# Side-chain replacements in a minibinder against a DUF3168 domain-containing protein

The target is a DUF3168 domain-containing protein.

Target sequence: MTDLIKYVDKFLKDIFEPYEADVYYQEADKEVIKLPYVVYDSQSDAISRVREDFVFTVHIWGHEADILIRDEASQKIKDYIKDGTLKTQCVPMTIAVDFIGRSDVPVEDQQIRVKEVRFRVRYYDM

Starting binder sequence: HSMSPLEVIKEMIKQFAEKNDGETEELYKKFLKELKKQGLSEEDLEKMTPKQIFRQFSMIIDLINEEEGEEDEESVQEILNEIYDDFADQLNQ

Structure prediction before any mutation:
Amino acid sequence: MTDLIKYVDKFLKDIFEPYEADVYYQEADKEVIKLPYVVYDSQSDAISRVREDFVFTVHIWGHEADILIRDEASQKIKDYIKDGTLKTQCVPMTIAVDFIGRSDVPVEDQQIRVKEVRFRVRYYDM
Amino acid sequence: HSMSPLEVIKEMIKQFAEKNDGETEELYKKFLKELKKQGLSEEDLEKMTPKQIFRQFSMIIDLINEEEGEEDEESVQEILNEIYDDFADQLNQ
Repeated sequence: MTDLIKYVDKFLKDIFEPYEADVYYQEADKEVIKLPYVVYDSQSDAISRVREDFVFTVHIWGHEADILIRDEASQKIKDYIKDGTLKTQCVPMTIAVDFIGRSDVPVEDQQIRVKEVRFRVRYYDM
Repeated sequence: HSMSPLEVIKEMIKQFAEKNDGETEELYKKFLKELKKQGLSEEDLEKMTPKQIFRQFSMIIDLINEEEGEEDEESVQEILNEIYDDFADQLNQ
């Protein structure tokens, strides 16, 4: 796990801790899964010799009745990206962070809701 | 013998402006404005290694060009690579 991913993992876990939602990197733990929970992943592209862009995709899984948790948590992610909280947590790494967007993801079970949150981290390393 | 961190940044700014057909003094003002937005000062730069300096320089240039609506990102990255090559000895210490 790269240093950037370790920082983003902590960032997400801190946001979701008040909701008692477990946060998983790439895939949820098979043995203990309860709603709500979060699964996130990243994709990266090398942009230059020193710049790699990571796009993080966060899926917040919840029961349809728990819409407030998904809306509040997604807004916290956006707010902390916009106010520089994530950048500050990632010192001494050189990064720029951009909020990409939010959307609802359709799933088979009508009682389940998934909210997707996407943001980009431009990571400068040599 | 060696350039100070601020001298390195100023030379990188000069080279970028020249390669991008721009004005050094204008780019320097934009650089300082964006640096402040990122929570940094020239004093903070004076404490950085050459690698840290180039990382900050690259980030700030990217942000300036994005704010100005520059759509030729490939050209910007090529110029940044050329500057990297010009400073390679200092950056790879």

All structures and binding outcomes here come from computational prediction, not from measurement.

## M59F/D62P/L63Q

M59F/D62P/L63Q is predicted to be very harmful, leaving no reliable binding pose. In the starting binder, our first baseline, M59 rests against target T94, A96 and Y124, while D62 forms a salt bridge with target R51 and a hydrogen bond to Y124. Binder L63 only grazes the target. Proline removes the carboxylate and probably distorts helix 4, although the three replacements cannot be judged separately.

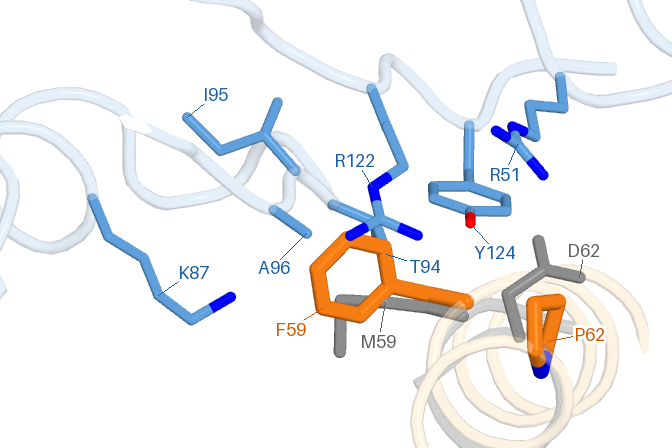
M59F/D62P, overlaid on the baseline pose near target R51, T94, A96 and Y124, with old side chains gray, new ones orange and target residues blue. These views use one predicted model apiece and draw its polar contacts as dashes; the description keeps to bonds found in a majority of the models.

## S58A

With S58A, predicted binding is essentially unchanged. Alanine lies against target Y124 just as serine does, so the binder's hydroxyl appears dispensable. The baseline stays as it is.

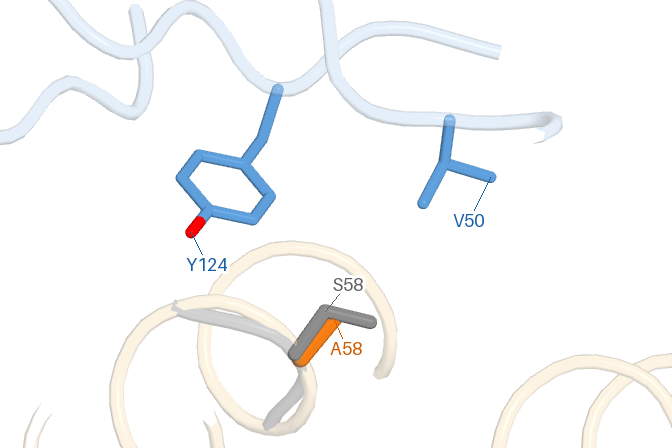
S58A beside target V50 and Y124.

## R55Q

R55Q is predicted to be harmless, though it offers no gain and is not kept. Glutamine preserves the arginine's packing against target T94, Y124 and M126 but loses the salt bridge to D125. Either that bridge is worth little, or a new hydrogen bond from binder Q38 to target K87 compensates.

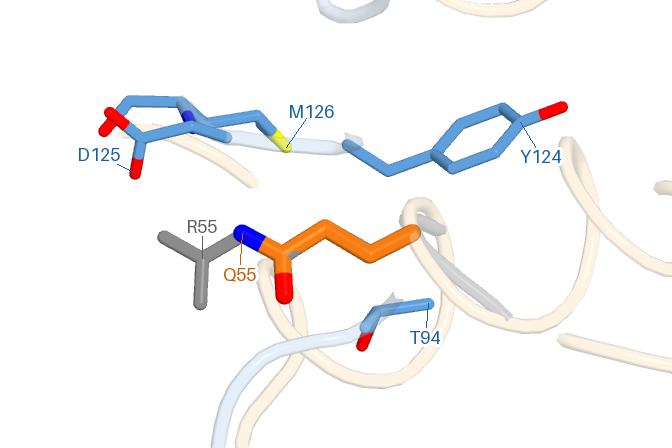
R55Q with target T94, Y124, D125 and M126.

## Q38R/D85P

Predicted binding is sharply reduced by Q38R/D85P, and the complex cannot be modelled with confidence. Binder Q38 sits at the edge of target K87, where arginine could be repelled. Proline removes the salt bridge from binder D85 to target R49 and may also disrupt helix 5. Either replacement could be responsible.

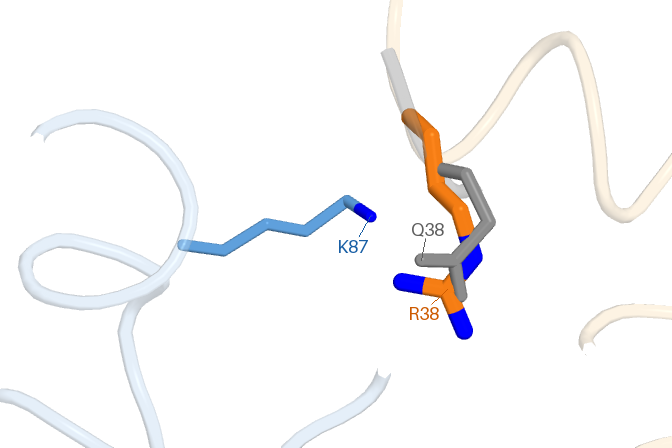
Q38R near target K87, superimposed on the baseline pose.

## Q38A/E66L

Q38A/E66L leaves predicted binding about the same, and the baseline stands. Binder A38 makes no lasting contact. Leucine gives up the salt bridges from binder E66 to target R120 and R122, but also removes a negative charge close to target D98. Attraction and repulsion may roughly cancel on this mixed patch.

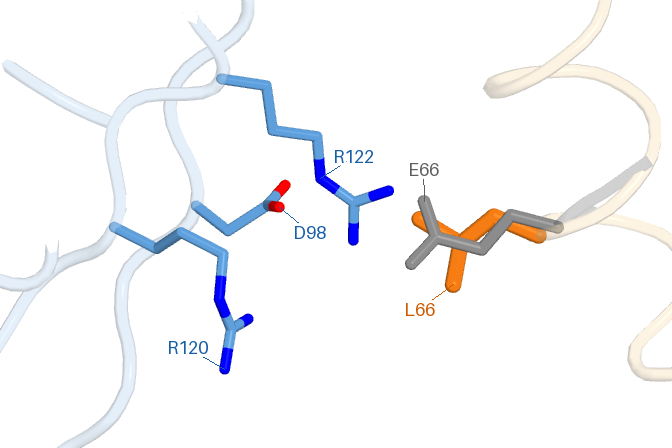
E66L facing target D98, R120 and R122.

## L63M/E66R

L63M/E66R is predicted to be harmful and is dropped. Binder M63, like the leucine, only brushes target A96. Binder R66 pairs with target D98, but forfeits the bridges to R120 and R122 and brings a positive charge close to R122. That looks like a poor exchange, though the methionine may contribute.

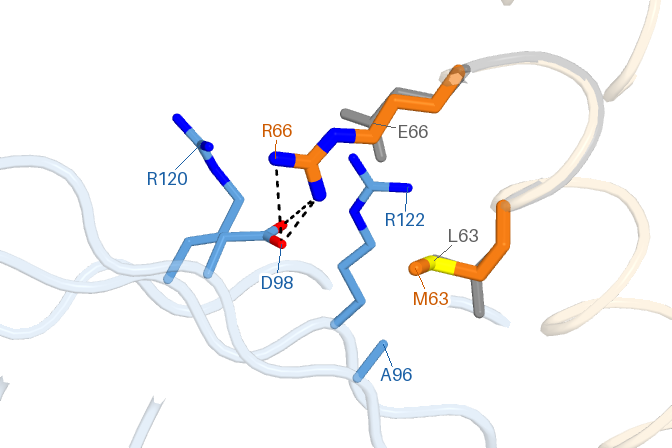
L63M/E66R with target A96, D98, R120 and R122.

## D62G/L63K/Y84D

For D62G/L63K/Y84D, predicted binding is greatly reduced, with no trustworthy pose. Glycine cannot reproduce the bonds from binder D62 to target R51 and Y124, and lysine adds positive charge near target R122. Aspartate removes the ring of binder Y84 from target R49, V50 and M126. Any of these could explain the loss.

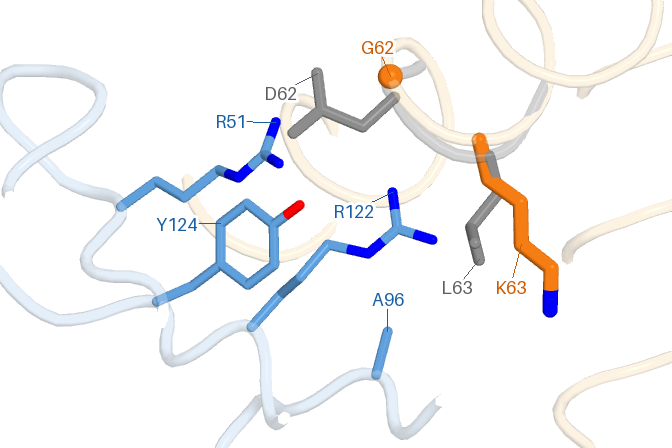
D62G/L63K placed on the baseline pose, with target R51, A96, R122 and Y124.

## R55P/Q56E/E66R

R55P/Q56E/E66R is predicted to be severely harmful, again without a dependable pose. Proline replaces an arginine that lies along the target's C-terminal residues, and probably strains helix 4. Q56E alters the binder's hydrogen-bond partner for target T94, and E66R reverses the charge facing R120 and R122. Their individual effects are unresolved.

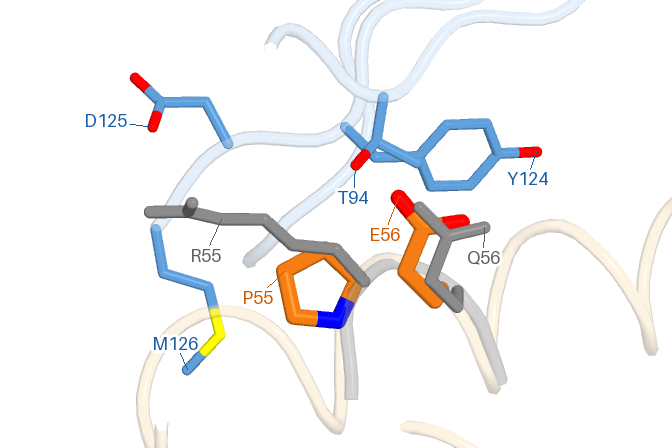
R55P/Q56E overlaid on the baseline pose, near target T94, Y124, D125 and M126.

## N81E

N81E improves predicted binding and becomes the baseline. The asparagine, in helix 5, simply leans on target R49. Glutamate adds a salt bridge to that arginine, a hydrogen bond to its backbone and packing against target S48. Binder Q77 also gains a hydrogen bond to S48, while binder Y84 loses contact with R49 and V50. The added reach and charge seem to outweigh that loss.

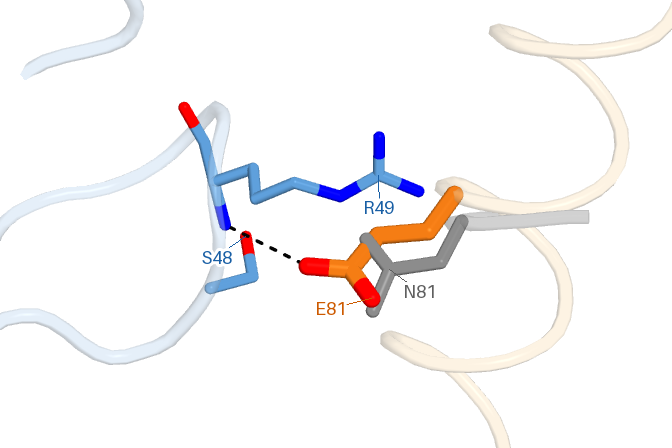
N81E beside target S48 and R49.

## Q56T/S58A/E66D

Q56T/S58A/E66D is predicted to be helpful, and all three join N81E in the baseline. Binder T56 loses the hydrogen bond to target T94, while A58 remains against Y124. The shorter D66 keeps the bridge to target R122 but not R120, and in this model avoids D98. Binder Y84 also regains target V50. These contacts do not clearly explain the gain, and S58A alone made no difference earlier.

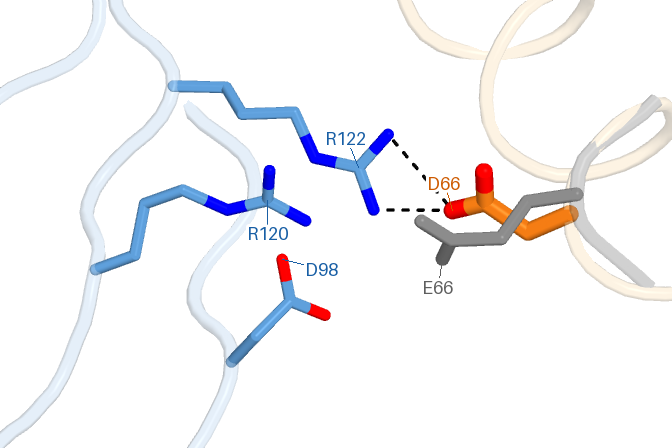
E66D with target D98, R120 and R122.

## M59F

M59F on its own reduces predicted binding, so methionine stays. In the current baseline, binder M59 spreads across target K87, T94, I95, A96 and Y124, whereas phenylalanine keeps only T94 and Y124. A flexible chain probably follows this surface better than a rigid ring. Binder Q77 also loses its hold on target S48.

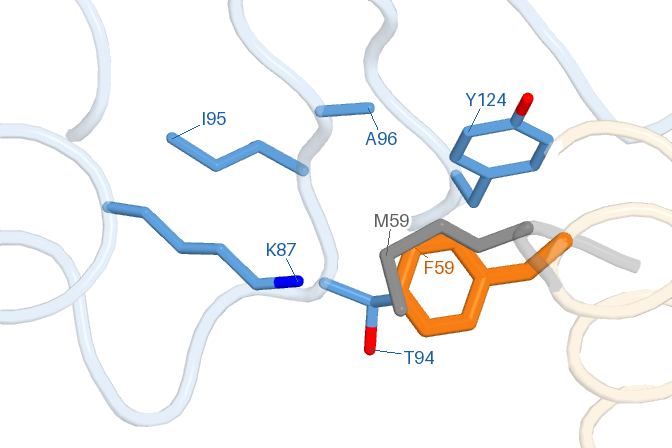
M59F among target K87, T94, I95, A96 and Y124.

## E81S

E81S is predicted to be harmful, and glutamate is retained. The binder's serine keeps only a backbone-mediated hydrogen bond with target R49, losing the salt bridge and the packing on S48 and R49. As with the original asparagine, a shorter, neutral side chain appears to engage this loop less fully.

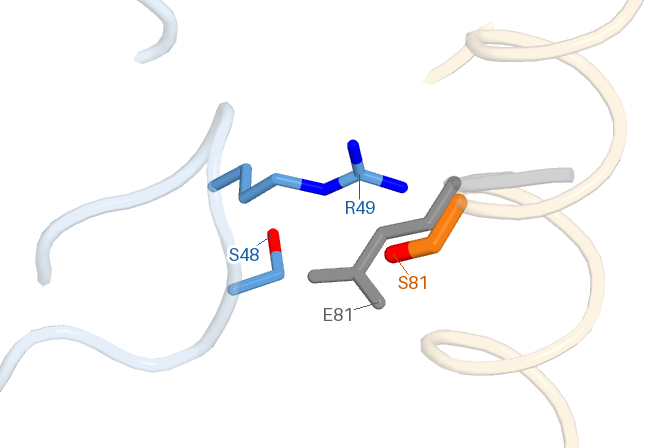
E81S next to target S48 and R49.

## Q38E/R55A

Predicted binding is improved by Q38E/R55A, which is carried into the baseline. Binder Q38 has by now formed a hydrogen bond to target K87, and glutamate turns it into a salt bridge. Binder A55 still touches target T94 and Y124 but gives up M126 and the bridge to D125, a bridge that R55Q also lost without penalty. The new charge pair is a plausible source of the gain, but neither replacement is tested alone.

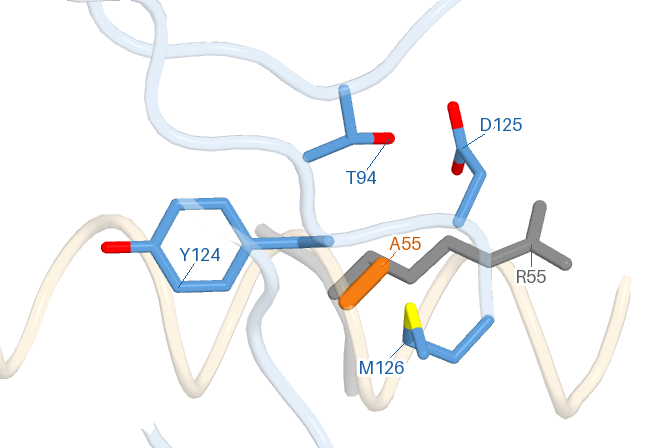
R55A with target T94, Y124, D125 and M126.

## F54L/D62N/Y84E

F54L/D62N/Y84E is predicted to be strongly harmful. Binder F54 and Y84 both cover target V50, which leucine and glutamate scarcely reach. Binder N62 makes hydrogen bonds to target R51 and Y124 but cannot form the salt bridge, and binder A55 slips off T94 and Y124. A new bridge from binder K51 to target D125 does not rescue the design. Lost aromatic packing and lost charge could both matter.

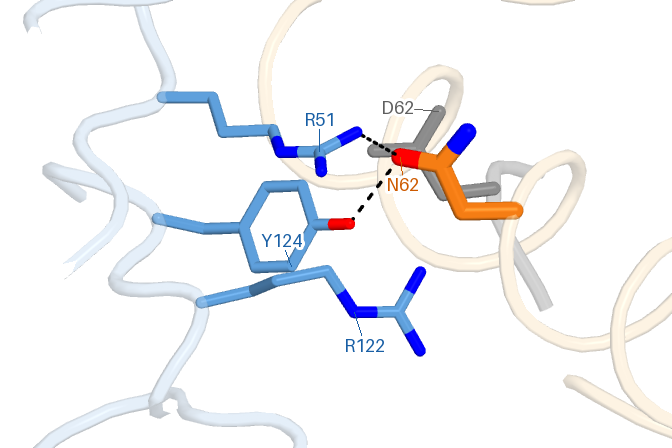
D62N near target R51, R122 and Y124.

## D85E

With D85E, predicted binding is reduced, so aspartate remains. Both side chains form a salt bridge with target R49, but in the new design binder E81 loses its own bridge to that arginine. The extra methylene may upset an arrangement that lets the two acids share R49.

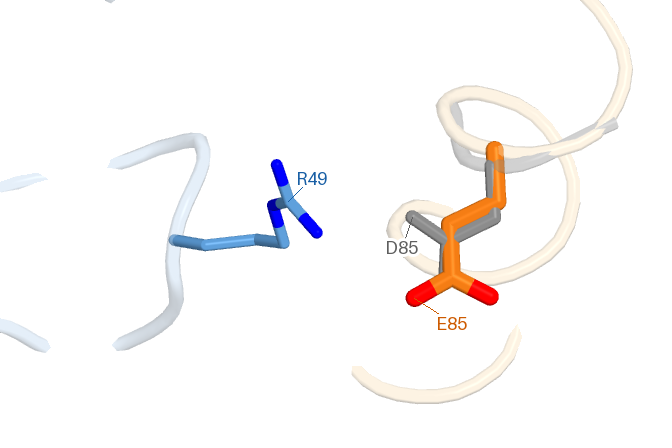
D85E facing target R49.

## A55Y

A55Y is predicted to be harmful and is set aside. The binder's tyrosine keeps the alanine's contacts with target T94 and Y124, extends to D125 and M126, and forms a hydrogen bond to the M126 backbone. The contacts do not account for the result, a reminder that touching more of the target need not help.

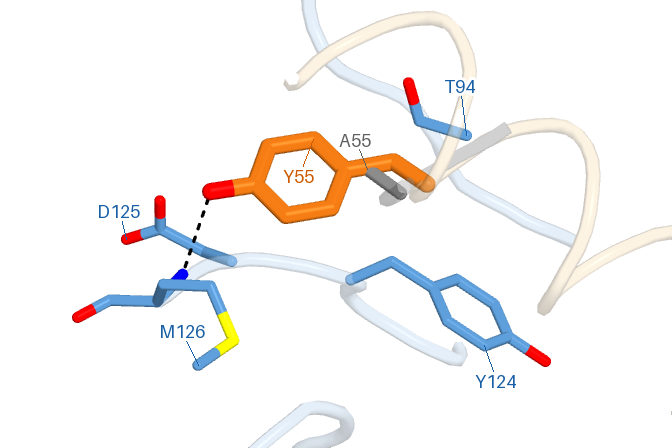
A55Y with target T94, Y124, D125 and M126.

## D86N

D86N leaves predicted binding effectively unchanged and is not adopted. Neither side chain makes a persistent contact with the target, which probably explains why this binder charge matters so little, unlike that of neighboring D85.

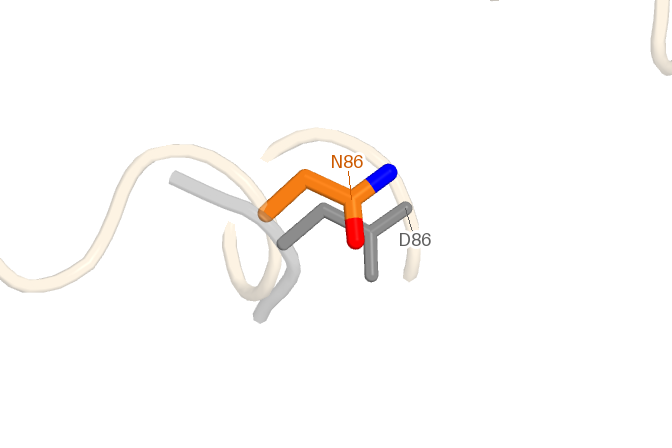
D86N, with no target residue near enough to be drawn.

## What the predictions favor

The best design carries Q38E/R55A/Q56T/S58A/E66D/N81E. Its predicted binding is greatly improved over the start, and its interface is modelled with confidence.

Final binder sequence: HSMSPLEVIKEMIKQFAEKNDGETEELYKKFLKELKKEGLSEEDLEKMTPKQIFATFAMIIDLINDEEGEEDEESVQEILEEIYDDFADQLNQ

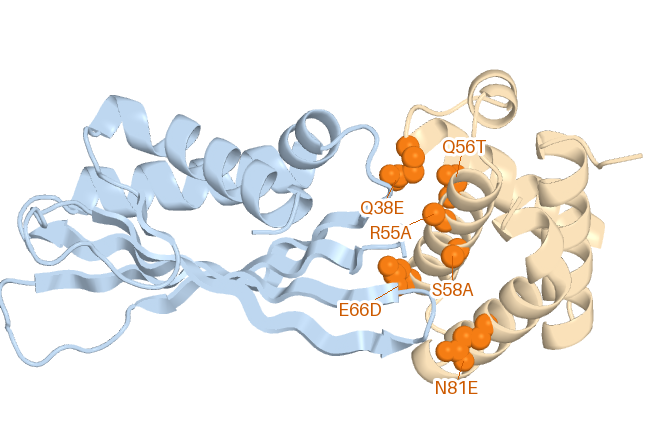
The final complex, with the target pale blue, the binder pale orange and side chains that differ from the start as orange spheres.

The predictions favor a binder that meets the target's basic residues with well-placed acids. The clearest case is target R49, which prefers glutamate at binder position 81 and aspartate at 85. Binder D62 and E73 pair with target R51, E38 with K87, and D66 with R122. Position 66 is more forgiving: leucine appears tolerated, and even aspartate sits close to target D98 in the final model.

Alongside these charges, the models favor close nonpolar packing. Flexible binder M59 spans target K87, T94, I95 and Y124, and small alanines at 55 and 58 suffice against Y124. The rings of binder F54 and Y84 cover target V50, although they, like D62, are only ever replaced in combination. Binder Q77 lies along target I47, S48 and R51, with a hydrogen bond to S48.

The predictions argue against phenylalanine at binder position 59, tyrosine at 55, a short neutral residue at 81 and a longer acid at 85. With less certainty, since the evidence comes from combined replacements, they also disfavor proline in helices 4 and 5, positive charges facing the target's lysine and arginines, and stripping away the aromatic cover of target V50.